The target was the protein required for attachment to host cells, from Rehaibacterium terrae.

Target sequence: MKRTWILVANRTHARLFMGCEGDDAVAELDAFVNPGAAQMPCPRHAPGTVHPQTEARFARRFALMLDAVLDQGRVERRYDRLLLAAPTPFLDVLRDSLSTPVRRKLVGECDSDLITLTPPEIAARLCPRLKAIA

Starting minibinder: SEIEEIIRKIEELLREMKSDDVKDLYLEMKISEDFVIFELINKKTGEVFFAHKGKKEQAERELKRVYFFLKKLLEQ

Here is the predicted structure of the unmutated complex.
């Protein structure tokens, strides 16, 4: 039975699961907060003004942080398959940030922000996709 | 130790950072009762590039994540 990691993410948060091992259940392994979101910066700048390049830079950096987690897991042989769930445009940033060996593990994507779903809801949404691929 | 070796490798990578936005990064460790937080911070701007809170017994894992992240920054 193949071990599947599921990364549910948006620009500010990510949750990592192990799942879909025969009974359509998932278990949360870790959770992450984008440091850029917590460091949204400037009390000195006008409130409500966010420079688009600043937002994009934080998104790219968060995607690299997530790739580092996925790459370490790959090197340690913690998973065989990877599924991403994230809203566009962050999904594109995340996919493009994956190293080649991590991208080779990628078996599917879901273009949705699932960050607030419970583990059973995540399983119901994503486990059928993994079965359709197999 | 594994932890000392990983810290040494991180310090080597930090010395290799030359571009303006990453040359001033340093690693900060914060310890609480049951947790450790590793952060990479630009000492000039205060910008946090990496942060994750883990259990103290997972400190080696967290340091390896920092190491992988630095390698990816260096490759940019």
């Amino acid at each position: 039975m193949k071990r599947t990691w599921i990364l549910v993410a948006n620009r500010t948060h990510a949750r990592l699961f192990m799942g879909c091992e025969g009974d359509d259940a998932v278990a949360e392994l870790d959770a992450f907060v984008n440091p850029g979101a917590a460091q949204m910066p400037c009390p000195r700048h006008a409130p409500g003004t966010v420079h688009p390049q600043t937002e994009a830079r934080f998104a790219r950096r968060f995607a690299l942080m997530l790739d580092a987690v996925l790459d370490q897991g790959r090197v340690e042989r913690r998973y065989d398959r990877l599924l991403l769930a994230a809203p566009t445009p962050f999904l594109d940033v995340l996919r493009d940030s994956l190293s080649t060996p991590v991208r080779r593990k990628l078996v599917g994507e879901c273009d949705s922000d699932l960050i607030t779903l419970t583990p059973p809801e995540i399983a119901a949404r994503l486990c059928p996709r993994l079965k359709a691929i197999a | 130790s594994e932890i000392e070796e990983i810290i040494r490798k991180i310090e080597e990578l930090l010395r290799e950072m030359k571009s303006d936005d990453v040359k001033d990064l340093y690693l900060e460790m914060k310890i609480s009762e049951d947790f450790v937080i590793f952060e990479l911070i630009n000492k000039k701007t205060g910008e946090v590039f990496f942060a994750h809170k883990g259990k103290k017994e997972q400190a080696e894992r967290e340091l390896k994540r920092v190491y992988f992240f630095l390698k990816k920054l260096l490759e940019q």

Every structure and binding outcome here was predicted, with no experimental measurement behind it.

Round one tried F49L/F68Y/F69L. The binder's strand residue F49 had rested against target R61, while on its second helix F68 met target A68, D71, Q72 and V75, and F69 met target R61, L64 and M65. Computed binding went down sharply. No reliable pose emerged, perhaps because two aromatic rings had become smaller leucines.

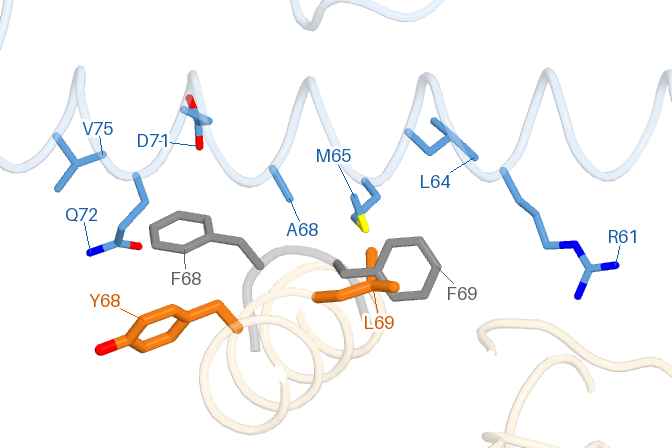
F69L and F68Y near target L64, M65 and V75, with old side chains gray, new ones orange and target residues blue. Only one of the repeated predictions is pictured each time, with dashes for its possible hydrogen bonds; the text counts only contacts that most of the models share.

Round two made A51V/R61Q/F69L. Besides F69, this changed strand residue A51, which touched target P35, and helical R61, which paired with target D30. The variant was predicted to bind far worse. Its placement was uncertain, and F69L, shared with round one, became a suspect.

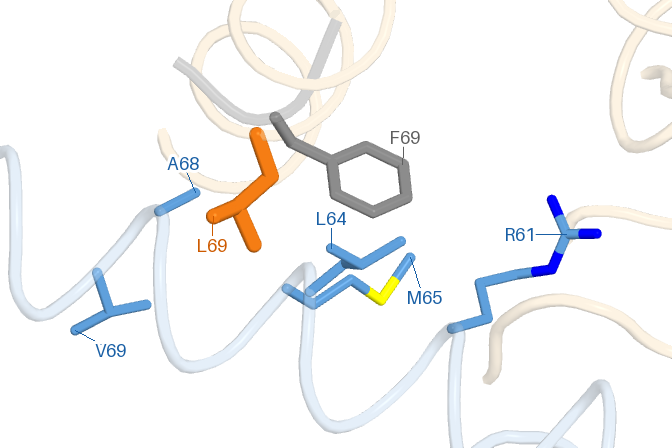
F69L beside target R61, L64 and M65.

Next came F49T/F68K/K72R, changing two of those rings and helical K72, which had formed salt bridges with target D67 and D71. Predicted affinity was much lower. The new K68 paired with target D71 and R72 with target D67, but T49 only grazed the target, so losing that ring may have been costly.

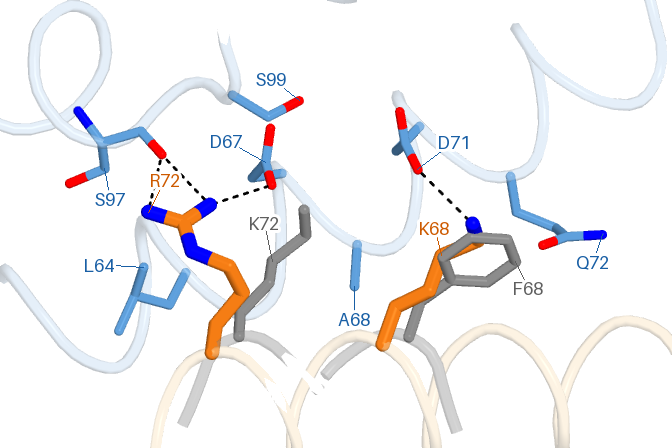
K72R and F68K near target D67, D71 and S97.

Round four tested D21N/R65L/F69M. Loop residue D21 had no lasting contact, helical R65 paired with target D30 and leaned on target V69 and Q72, and F69 lay against target L64 and M65. The result was far inferior by the score. It could not be placed reliably; flexible methionine may have been a poor substitute for the ring.

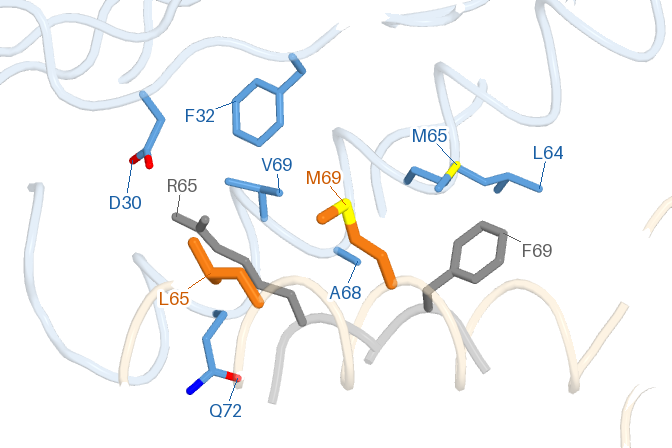
F69M and R65L near target D30, M65 and V69.

F49L/R61A followed, replacing the ring against target R61 and the arginine paired with target D30. Computed binding fell steeply. No dependable pose was found, and either loss could have been responsible.

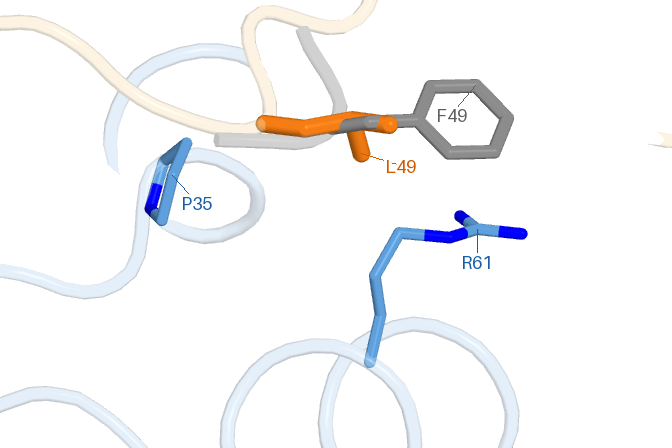
F49L near target P35 and R61, with the variant laid onto the earlier design's pose.

Round six tried K44E/R65I/F68K. Loop residue K44 had no steady partner, R65 paired with target D30, and F68 covered target A68 through V75. This design was predicted to bind better, and all three replacements were carried forward. I65 nestled against target A68, V69 and Q72, K68 paired with target D71, and the binder's R61 switched from target D30 to E76; E44 made no steady contact. Isoleucine plausibly suited that largely nonpolar patch.

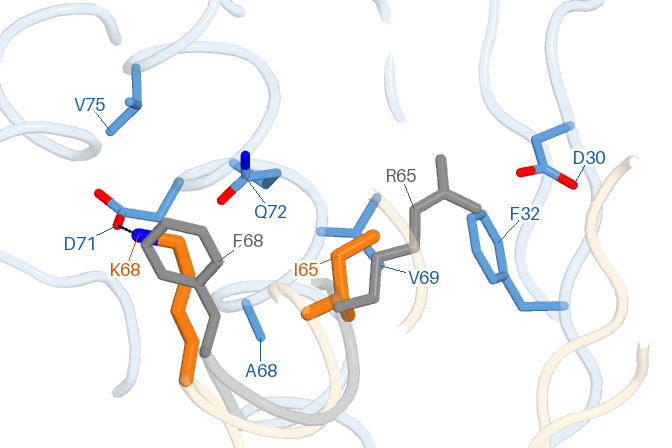
F68K and R65I near target A68, V69 and D71.

Round seven made E47R/F69Q. Loop residue E47 had touched target Q39 and paired with target R61, while F69 covered target L64 and M65. Against the best design so far, predicted affinity was far lower. The pose was unresolved, but arginine facing arginine and an amide on a greasy patch both seemed unfavorable.

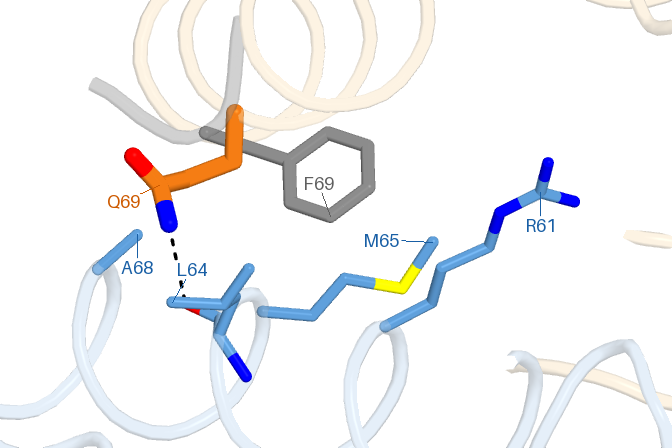
F69Q beside target R61, L64 and M65.

Then came K53R/K64M. Strand residue K53 had brushed target D30, and helical K64 lay along target Q72. Computed binding was essentially unchanged, and neither replacement was kept. Both new side chains reproduced the old contacts, suggesting that position 64 did not need its charge.

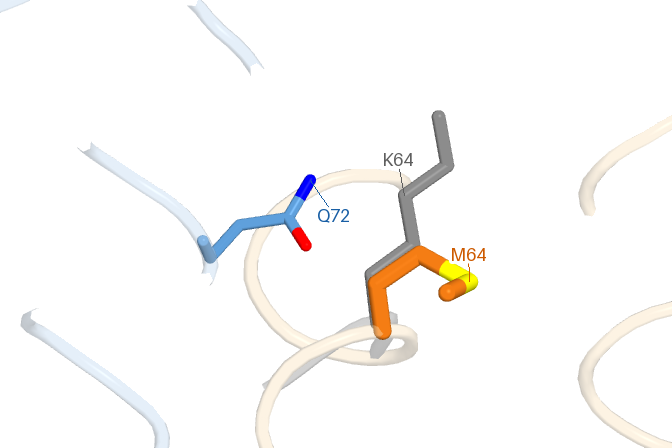
K64M beside target Q72.

Round nine tested D21S/Q58N/K68F. By then D21 paired with target R57 and K68 with target D71, while loop residue Q58 had no steady contact. The variant was about level by the score and was set aside. Both salt bridges went, but F68 regained target V75. Position 68 apparently accepted either residue, which hinted that R65I had mattered more in round six.

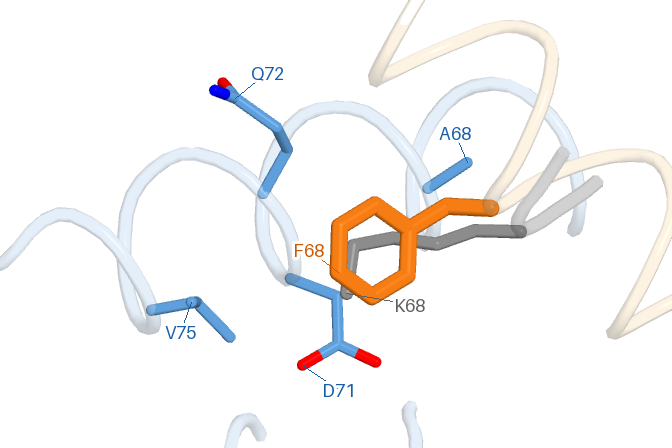
K68F near target D71, Q72 and V75.

E47Q/R61K came next, altering the glutamate paired with target R61 and the arginine paired with target E76. It was predicted to bind much worse. Both salt bridges disappeared: Q47 touched target P35 instead, and K61 remained near the like charge of target R78. The binder's H52 also lost target D30 and F32. The charge pairs probably helped seat the binder.

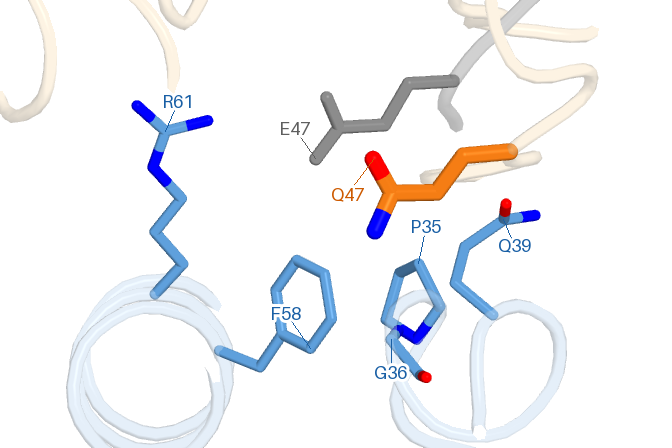
E47Q near target P35, Q39 and R61.

Round eleven tried I65L/Q76R. I65 had sat against target A68, V69 and Q72, and terminal Q76 hydrogen-bonded to target R60. Computed binding went down a long way. With no trustworthy pose, the cause stayed open: leucine may have fitted poorly, or R76 may have repelled target R60.

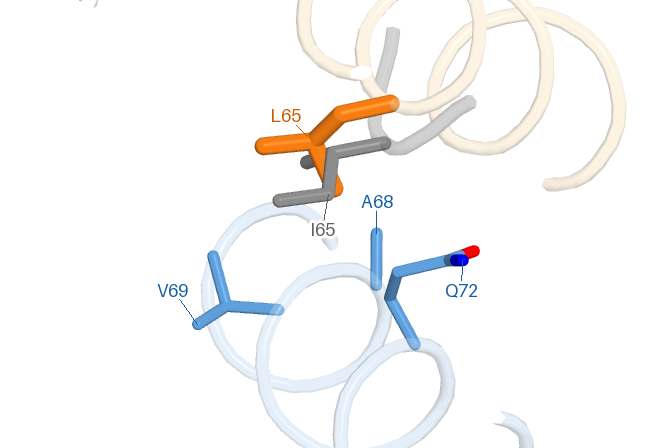
I65L beside target A68, V69 and Q72.

Round twelve made D21Q/K68H/K72D, replacing the salt-bridge partners of target R57, D71 and D67, respectively. The design was far inferior by the score. Its position was unsettled, though an aspartate facing target D67 would be expected to repel it.

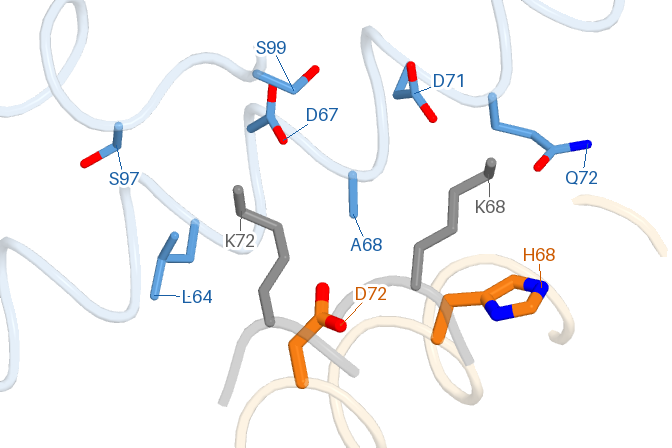
K72D and K68H near target D67 and D71.

I37T/H52K changed two strand residues. I37 had no steady target contact, while H52 hydrogen-bonded to target D30 and touched target F32. Predicted affinity was higher, and this became the best design so far. K52 formed a salt bridge with target D30 and laid its chain against target F32, M65 and V69. Lysine's greasy stem and charged tip likely suited that mixed site, although T37, still away from the target, could have contributed.

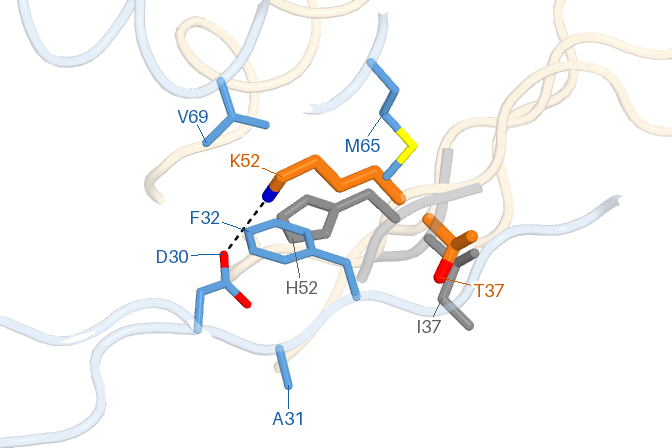
H52K and I37T, with target D30, F32, M65 and V69.

Round fourteen tested M29K/F50Q/Q58T. Of the three, only strand residue F50 had a steady contact, with target M65. Computed binding went down, so the design was dropped. Q50 still reached target M65, but K52 lost target M65 and V69. A polar amide may have supported this nonpolar cluster less well.

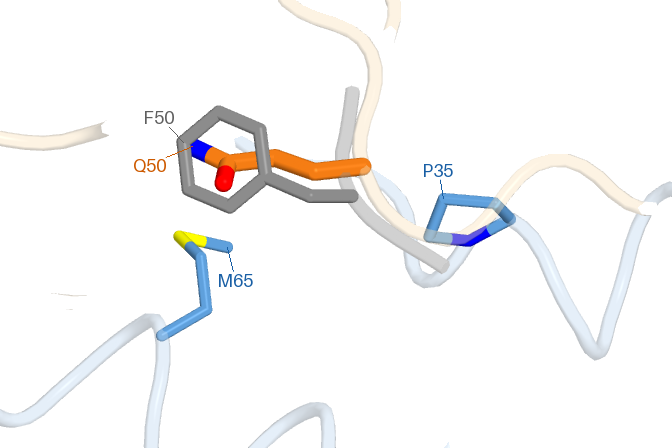
F50Q near target P35 and M65.

L25M/M29K/N42D changed three strand residues, none in steady contact with the target. The variant was predicted to bind far worse. The binder shifted, M25 and D42 skimmed target R61, E47 lost target R57, and K52 lost target F32. The replacements may have disturbed the sheet supporting the interface.

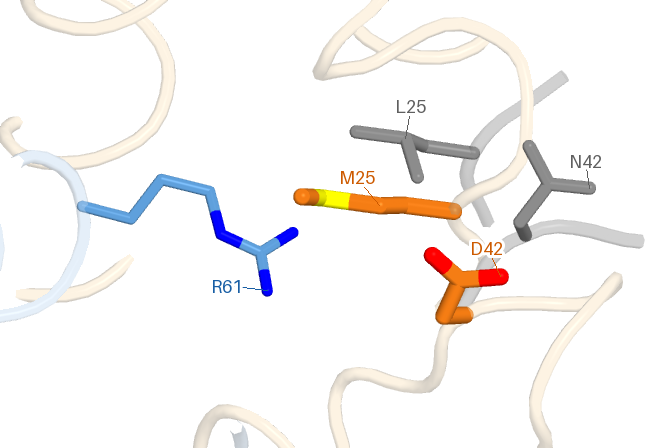
N42D and L25M near target R61.

Round sixteen tried Q58T/K64N. Q58 had no lasting partner, and K64 lay along target Q72. Predicted affinity was lower. N64 kept that contact, while K52 lost target M65. The contacts did not clearly explain the decline, though Q58T had also featured in round fourteen.

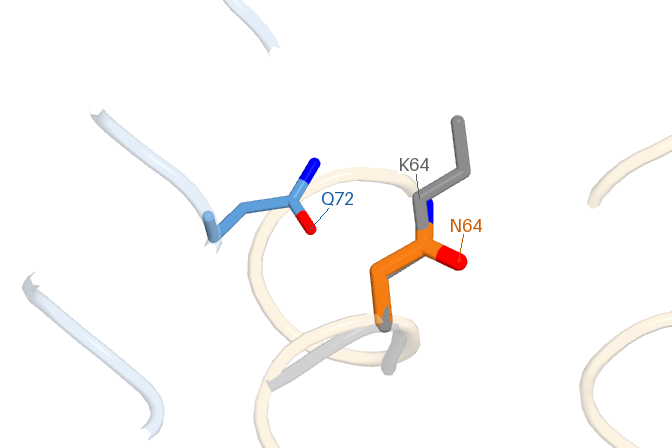
K64N beside target Q72.

The overall best design came from round thirteen and carried I37T/K44E/H52K/R65I/F68K. It was predicted to bind far better than the start, with a confidently modelled interface.

Final sequence: SEIEEIIRKIEELLREMKSDDVKDLYLEMKISEDFVTFELINKETGEVFFAKKGKKEQAERELKIVYKFLKKLLEQ

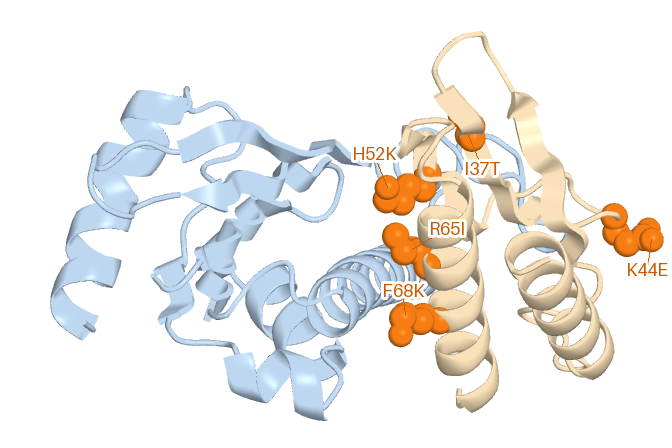
The whole final complex, with the target pale blue, the binder pale orange and side chains that differ from the start as orange spheres.

The predictions favored a nonpolar center on this target, ringed by complementary charges. At the center, that meant binder phenylalanines at 49, 50 and 69 against target R61, L64 and M65, and isoleucine at 65 against target A68 and V69. Around it, they favored binder K52 reaching across target F32 to D30, E47 facing target R57 and R61, R61 facing target E76, and K72 facing target D67. Binder position 68 appeared to accept lysine or phenylalanine, and position 64 a long side chain, charged or not.

The predictions argued against replacing the three central rings, putting leucine at 65, removing the binder's charge partners at 47, 61 and 72, or assuming that sheet residues away from the target were free to change. Because every round combined replacements, each of these preferences remained an inference.